The binder covers a surface of long neurotoxin 3 from Ophiophagus hannah that spans several strands, a short helical turn and the neighbouring loops. Charged side chains lie there among tryptophans, valines and prolines.

Target sequence: TKCYVTPDVKSETCPAGQDLCYTETWCVAWCTVRGKRVSLTCAAICPIVPPKVSIKCCSTDACGPFPTWPNVR

Starting antibody Fv: VH: QVQLQQSGPRLVRPSQTLSLTCAISGDSINSVDHDWSWIRQSPSRGLEWLGRTEFNFRWTNYYAVSVKSRITVNPDTSRNQFTLQLNSVTPEDTALYYCARESVDEYLGNLFDYWGQGTLVTVSS VL: QSALTQPASVSGSPGQSITISCTGTSSDIGFGDSVSWYQQHPDKAPKVLLYDVSNRPSGVSSRFSGSKSGNTASLTISGLQAEDQADYHCSSLSENGEWVFGGGTKLTVL

None of these binders has been made or assayed, so structures and outcomes alike are computed. Binder residues carry HC (heavy chain) or LC (light chain), and all others belong to the target. Numbering is sequential along each chain. Each step edits the incumbent, the best design so far.

## Step 1: HC F55V

HC Phe55, in CDR-H2, rests against the target's Pro7. With HC F55V, predicted binding suffers badly. No reliable pose emerges to explain this, but valine may be too short to replace an aromatic ring against proline. The edit is dropped.

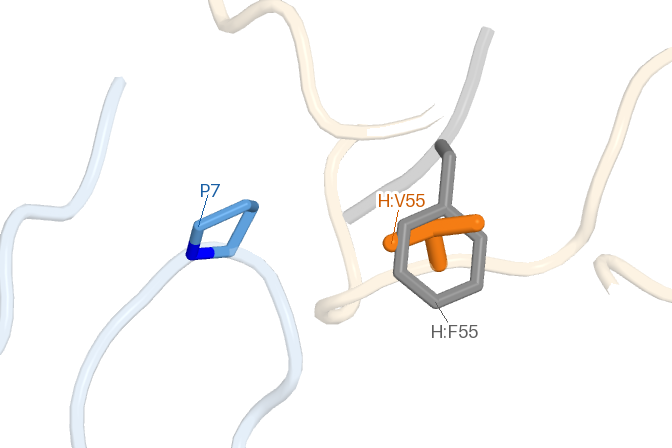
HC F55V beside target Pro7, with the old side chain gray, the new one orange and the target blue. Throughout, dashed lines are the polar contacts of just the one model drawn; some don't hold up in repeat predictions, and the text doesn't count them.

## Step 2: HC E106W

HC Glu106, in CDR-H3, touches Trp26 and the similarly charged Glu24 on a target strand. The binder with HC E106W is a stronger predicted hit than the incumbent, and replaces it.

The tryptophan hydrogen-bonds to Glu24, keeps Trp26 and reaches Val49, Pro50 and Val53, although HC Tyr107 loses its bond to Glu24. Relief of charge repulsion and added nonpolar contact probably both help.

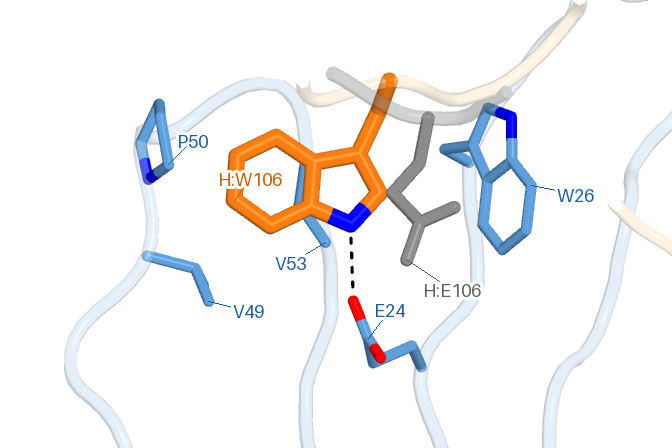
HC E106W among target Glu24, Trp26, Val49, Pro50 and Val53.

## Step 3: HC F57M, E102Q, V104E

HC Phe57, in CDR-H2, lies against Thr6, Val9, Val38, Trp69 and Val72. In CDR-H3, HC Glu102 forms a salt bridge with Arg34, while HC Val104 touches Val28 and makes a backbone hydrogen bond to Trp26.

Relative to the incumbent, these edits make the modelled interaction far weaker, and they are discarded. The new pose is unreliable. Losing a ring, neutralizing an acid and putting charge beside Val28 could each contribute.

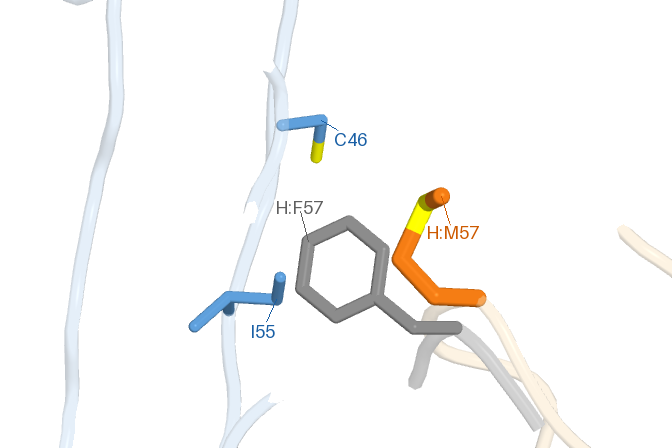
HC F57M, with the old binder laid onto the new pose, near target Cys46 and Ile55.

## Step 4: HC N30W, D35I, F55V; LC S94I

HC Asn30 (CDR-H1) and HC Phe55 both contact Pro7. HC Asp35 pairs with Arg34 and Arg37, and LC Ser94 (CDR-L3) grazes Trp30.

Once these edits are made, the binder is expected to grip far more loosely than the incumbent, which stays. It cannot be placed with confidence. HC F55V did great harm alone, so the other edits cannot be judged separately.

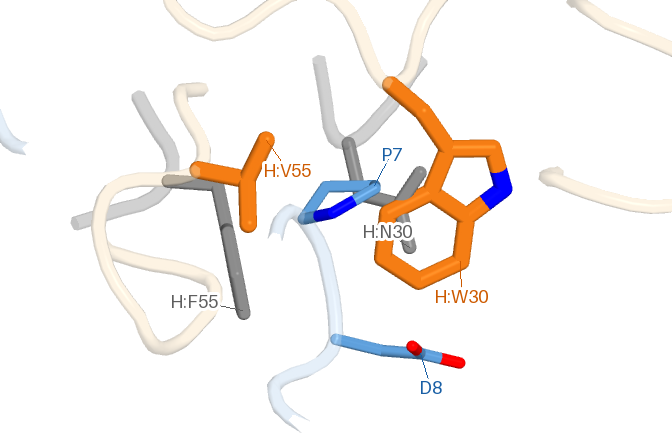
HC N30W and F55V near target Pro7 and Asp8.

## Step 5: HC F57I; LC S94Y, E95V

HC Phe57 occupies the nonpolar patch around Val9, Val38 and Trp69. LC Ser94 and LC Glu95 brush Trp30, the latter also Val33. With these edits, predicted binding suffers, and none is kept.

HC Ile57 contacts only Pro67, and the new LC side chains merely skim Val33. Withdrawal from the nonpolar patch is a plausible cause, though it is not isolated here.

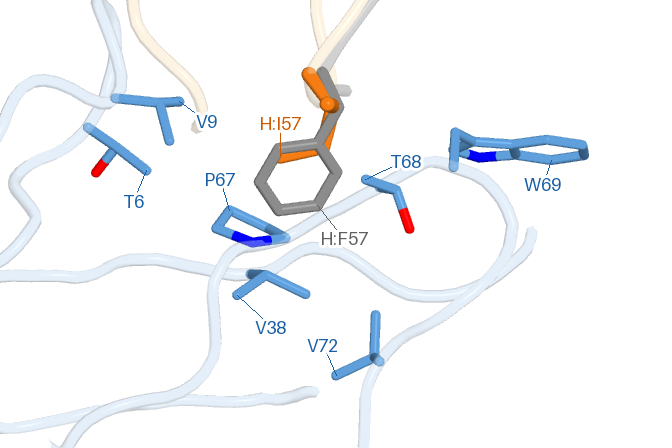
HC F57I with target residues including Val9, Val38, Pro67 and Trp69.

## Step 6: HC E54Y, F57V; LC F31M, G97I

In CDR-H2, HC Glu54 pairs with Arg34 and Arg37, and HC Phe57 covers its patch. LC Phe31 (CDR-L1) leans on Trp30, and LC Gly97 (CDR-L3) just reaches Val33. The edited binder is a weaker predicted hit, so the incumbent stands.

HC Tyr54 touches Arg37 without the salt bridges, HC Asp35 loses its bridge to Arg34, and HC Val57 meets only Pro67 and Trp69. LC Met31 keeps Trp30, while LC Ile97 gains Val28, Trp30, Arg34 and Gly35. That extra packing apparently cannot offset the losses.

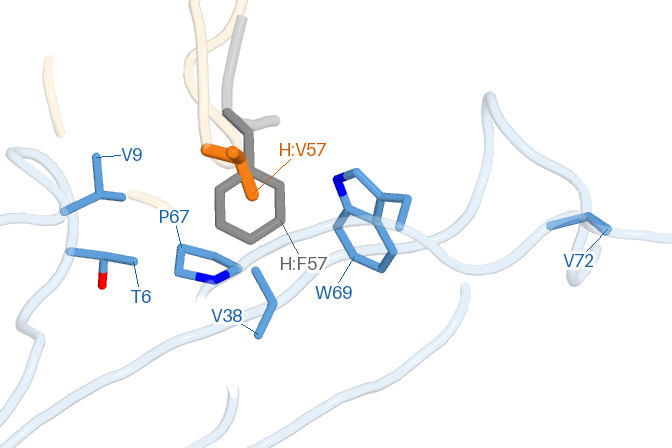
HC F57V with target residues including Val9, Val38, Pro67 and Trp69.

## Step 7: HC D105S, Y107F, N110D; LC S34A

In CDR-H3, HC Asp105 grazes Trp26, HC Tyr107 has no stable partner, and HC Asn110 brushes Val28 and Ala29. LC Ser34 (CDR-L1) skims Ala29 and Trp30. Relative to the incumbent, the computed interaction is neither clearly stronger nor weaker, and the edits are left behind.

The replacements remain marginal, which may explain the tolerance. Elsewhere, new hydrogen bonds from HC Asn56 to Asn71 may balance losses that include the HC Glu102 bridge to Arg34.

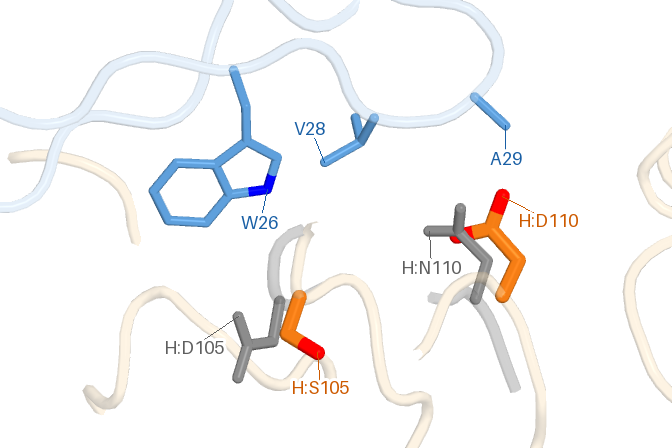
HC N110D and D105S near target Trp26, Val28 and Ala29.

## Step 8: LC L93F

LC Leu93, in CDR-L3, sits against Trp30 and Arg34. Once LC L93F is made, the binder is expected to grip about as tightly as the incumbent, which is retained.

The phenylalanine adds Ala29 and a backbone hydrogen bond to Trp30, but HC Val32 loses packing against Trp26 and Arg37, and HC Trp106 leaves Val49. Gains and losses seem to cancel.

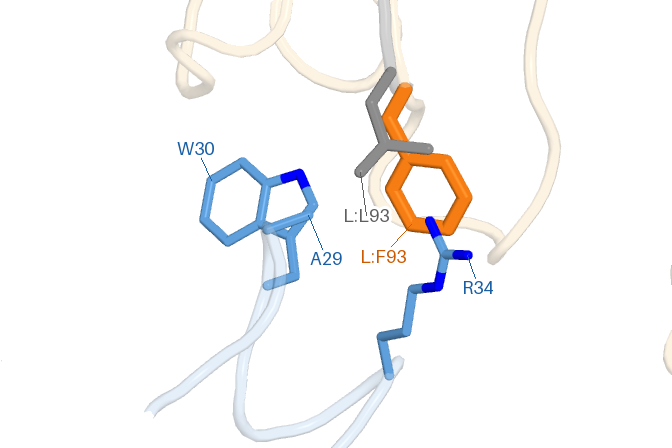
LC L93F beside target Ala29, Trp30 and Arg34.

## Step 9: HC N30H, N110W; LC E95F

HC Asn30 touches Pro7. HC Asn110 lightly meets Val28 and Ala29, as LC Glu95 does Trp30 and Val33. With this combination, predicted binding suffers, and the incumbent stays.

HC His30 adds a hydrogen bond to Asp8, and the other new rings settle onto their neighbours. HC Val32 loses packing much as in step 8, so the contacts do not explain the decline.

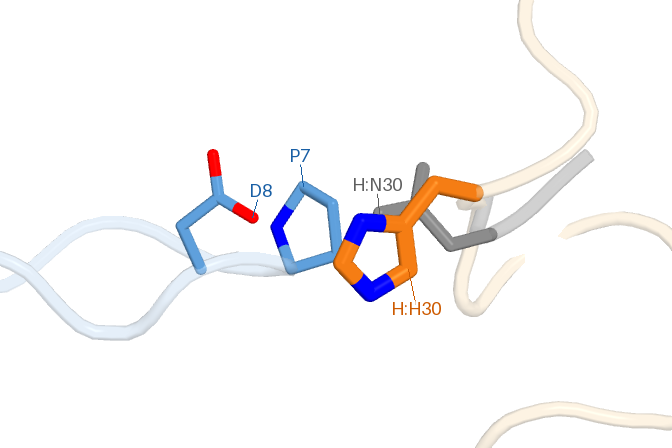
HC N30H beside target Pro7 and Asp8.

## Step 10: HC N56Q, W106R; LC G97N

HC Asn56 (CDR-H2) rests on Arg37. HC Trp106 bonds to Glu24 and covers the nonpolar residues nearby, and LC Gly97 grazes Val33. The binder with these edits is a stronger predicted hit and becomes the incumbent.

HC Arg106 forms a salt bridge with Glu24 and keeps Trp26 and Val53, while HC Tyr107 regains Glu24 and Pro50. HC Gln56 hydrogen-bonds to the Val38 backbone, and LC Asn97 presses against Val33. Complementing Glu24 probably helps, but the edits share the credit.

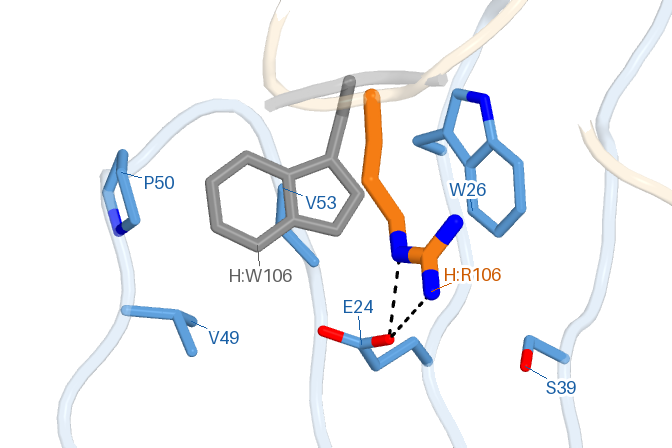
HC W106R with target residues including Glu24, Trp26, Pro50 and Val53.

## Step 11: HC N30K, F55Y, R106D; LC L93F

HC Asn30 and HC Phe55 contact Pro7, HC Arg106 pairs with Glu24, and LC Leu93 touches Arg34. Relative to the incumbent, these edits probably weaken the modelled interaction, and they are not adopted.

HC Lys30 gains a salt bridge to Asp8, HC Tyr55 keeps Pro7, and LC Phe93 adds Ala29 and Trp30. However, HC Asp106 returns negative charge to the vicinity of Glu24, the likeliest liability. HC Gln56 and HC Phe57 also lose Val38.

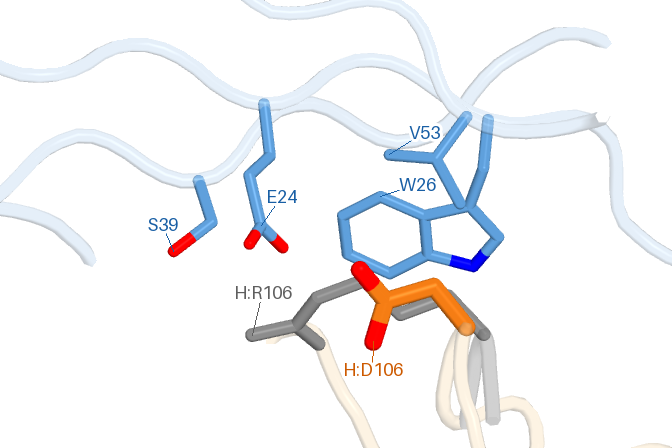
HC R106D near target Glu24, Trp26, Ser39 and Val53.

## Step 12: HC F57T

HC Phe57 now contacts Val9, Val38, Pro67 and Trp69. Once HC F57T is made, the predicted grip is probably looser, so phenylalanine stays.

Threonine retains only Pro67 and Trp69, and HC Gln56 loses Val38. As with isoleucine and valine, a short branched side chain seems unable to span the patch.

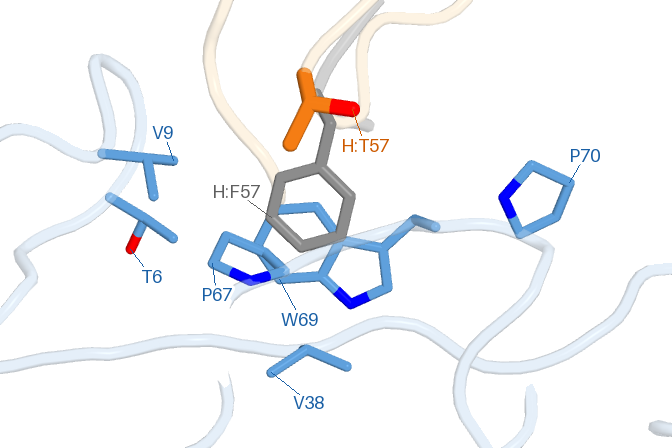
HC F57T with target residues including Val9, Val38, Pro67 and Trp69.

## Step 13: HC N30K, D33V, F55Y; LC L93F

HC Asn30 and HC Phe55 lie against Pro7, HC Asp33 (CDR-H1) brushes Trp26, and LC Leu93 meets Arg34. With this set, predicted binding improves, and all the edits carry forward.

HC Lys30 pairs with Asp8, HC Val33 settles on Trp26, HC Tyr55 keeps Pro7, and LC Phe93 adds Ala29. This design differs from that of step 11 only in having HC Val33 and keeping HC Arg106, so either or both likely account for the contrast.

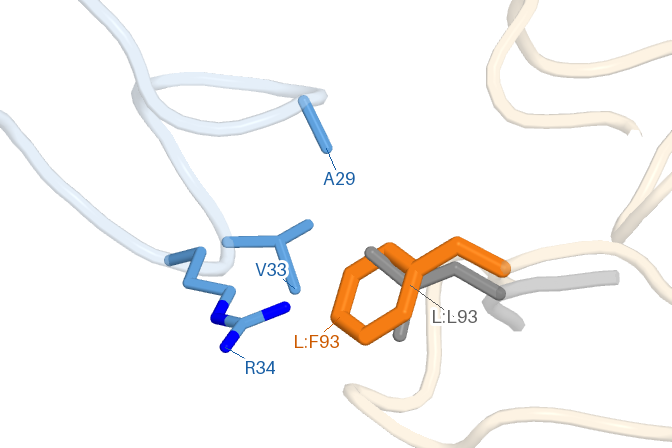
LC L93F beside target Ala29, Val33 and Arg34.

## Step 14: HC R52A, E102Y, Y107M

HC Arg52 (CDR-H2) lies against Arg34 despite their like charges, and HC Glu102 pairs with that same arginine. HC Tyr107 bonds to Glu24 and touches Pro50. The edited binder is a far weaker predicted hit, and the incumbent stands.

HC Ala52 and HC Met107 find no lasting partner, and HC Tyr102 trades the salt bridge for contact with Trp30. That bridge vanished without net cost in step 7, so the combined losses are a likelier cause.

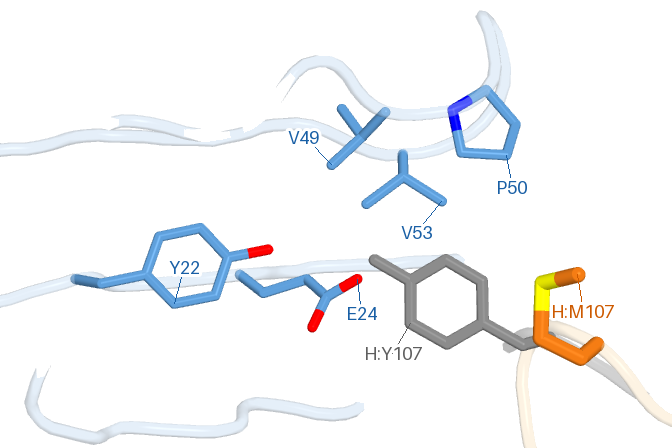
HC Y107M near target Tyr22, Glu24, Val49, Pro50 and Val53.

## The resulting design

The best design comes from step 13. It carries HC N30K, D33V, F55Y, N56Q and E106R, with LC L93F and G97N. It is predicted to bind far better than the start, with moderate confidence in the modelled interface.

Final sequence: VH: QVQLQQSGPRLVRPSQTLSLTCAISGDSIKSVVHDWSWIRQSPSRGLEWLGRTEYQFRWTNYYAVSVKSRITVNPDTSRNQFTLQLNSVTPEDTALYYCARESVDRYLGNLFDYWGQGTLVTVSS VL: QSALTQPASVSGSPGQSITISCTGTSSDIGFGDSVSWYQQHPDKAPKVLLYDVSNRPSGVSSRFSGSKSGNTASLTISGLQAEDQADYHCSSFSENNEWVFGGGTKLTVL

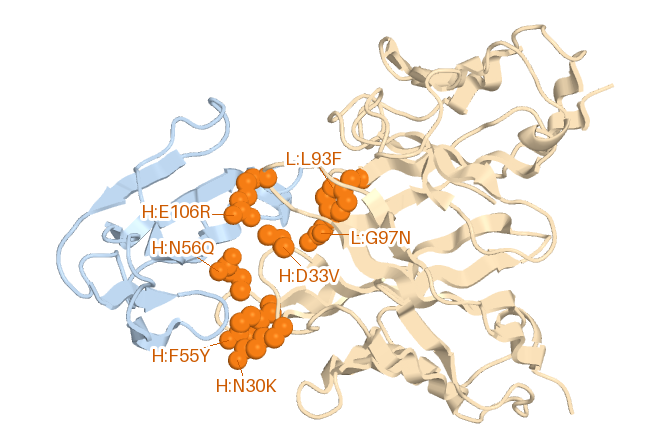
The final complex, with the target pale blue, the binder pale orange and the changed side chains as orange spheres.

The predictions favor matching the target's charges locally. Acids at HC 35, 54 and 102 face the Arg34 and Arg37 region, arginine at HC 106 faces Glu24, and lysine at HC 30 faces Asp8. The clearest single gain comes from replacing the acid at HC 106 with tryptophan, while the arginine and lysine are supported only in combinations.

They also favor aromatic rings at HC 55 against Pro7, HC 57 near Val9, and HC 107 beside Glu24 and Pro50, with nonpolar side chains at HC 33, HC 104, LC 31 and LC 93 along the stretch from Trp26 to Arg34. They argue against acids beside Glu24, shrinking HC 55 or 57, stripping the acids around the target's arginines, and adding bulk at the rim merely to gain contact.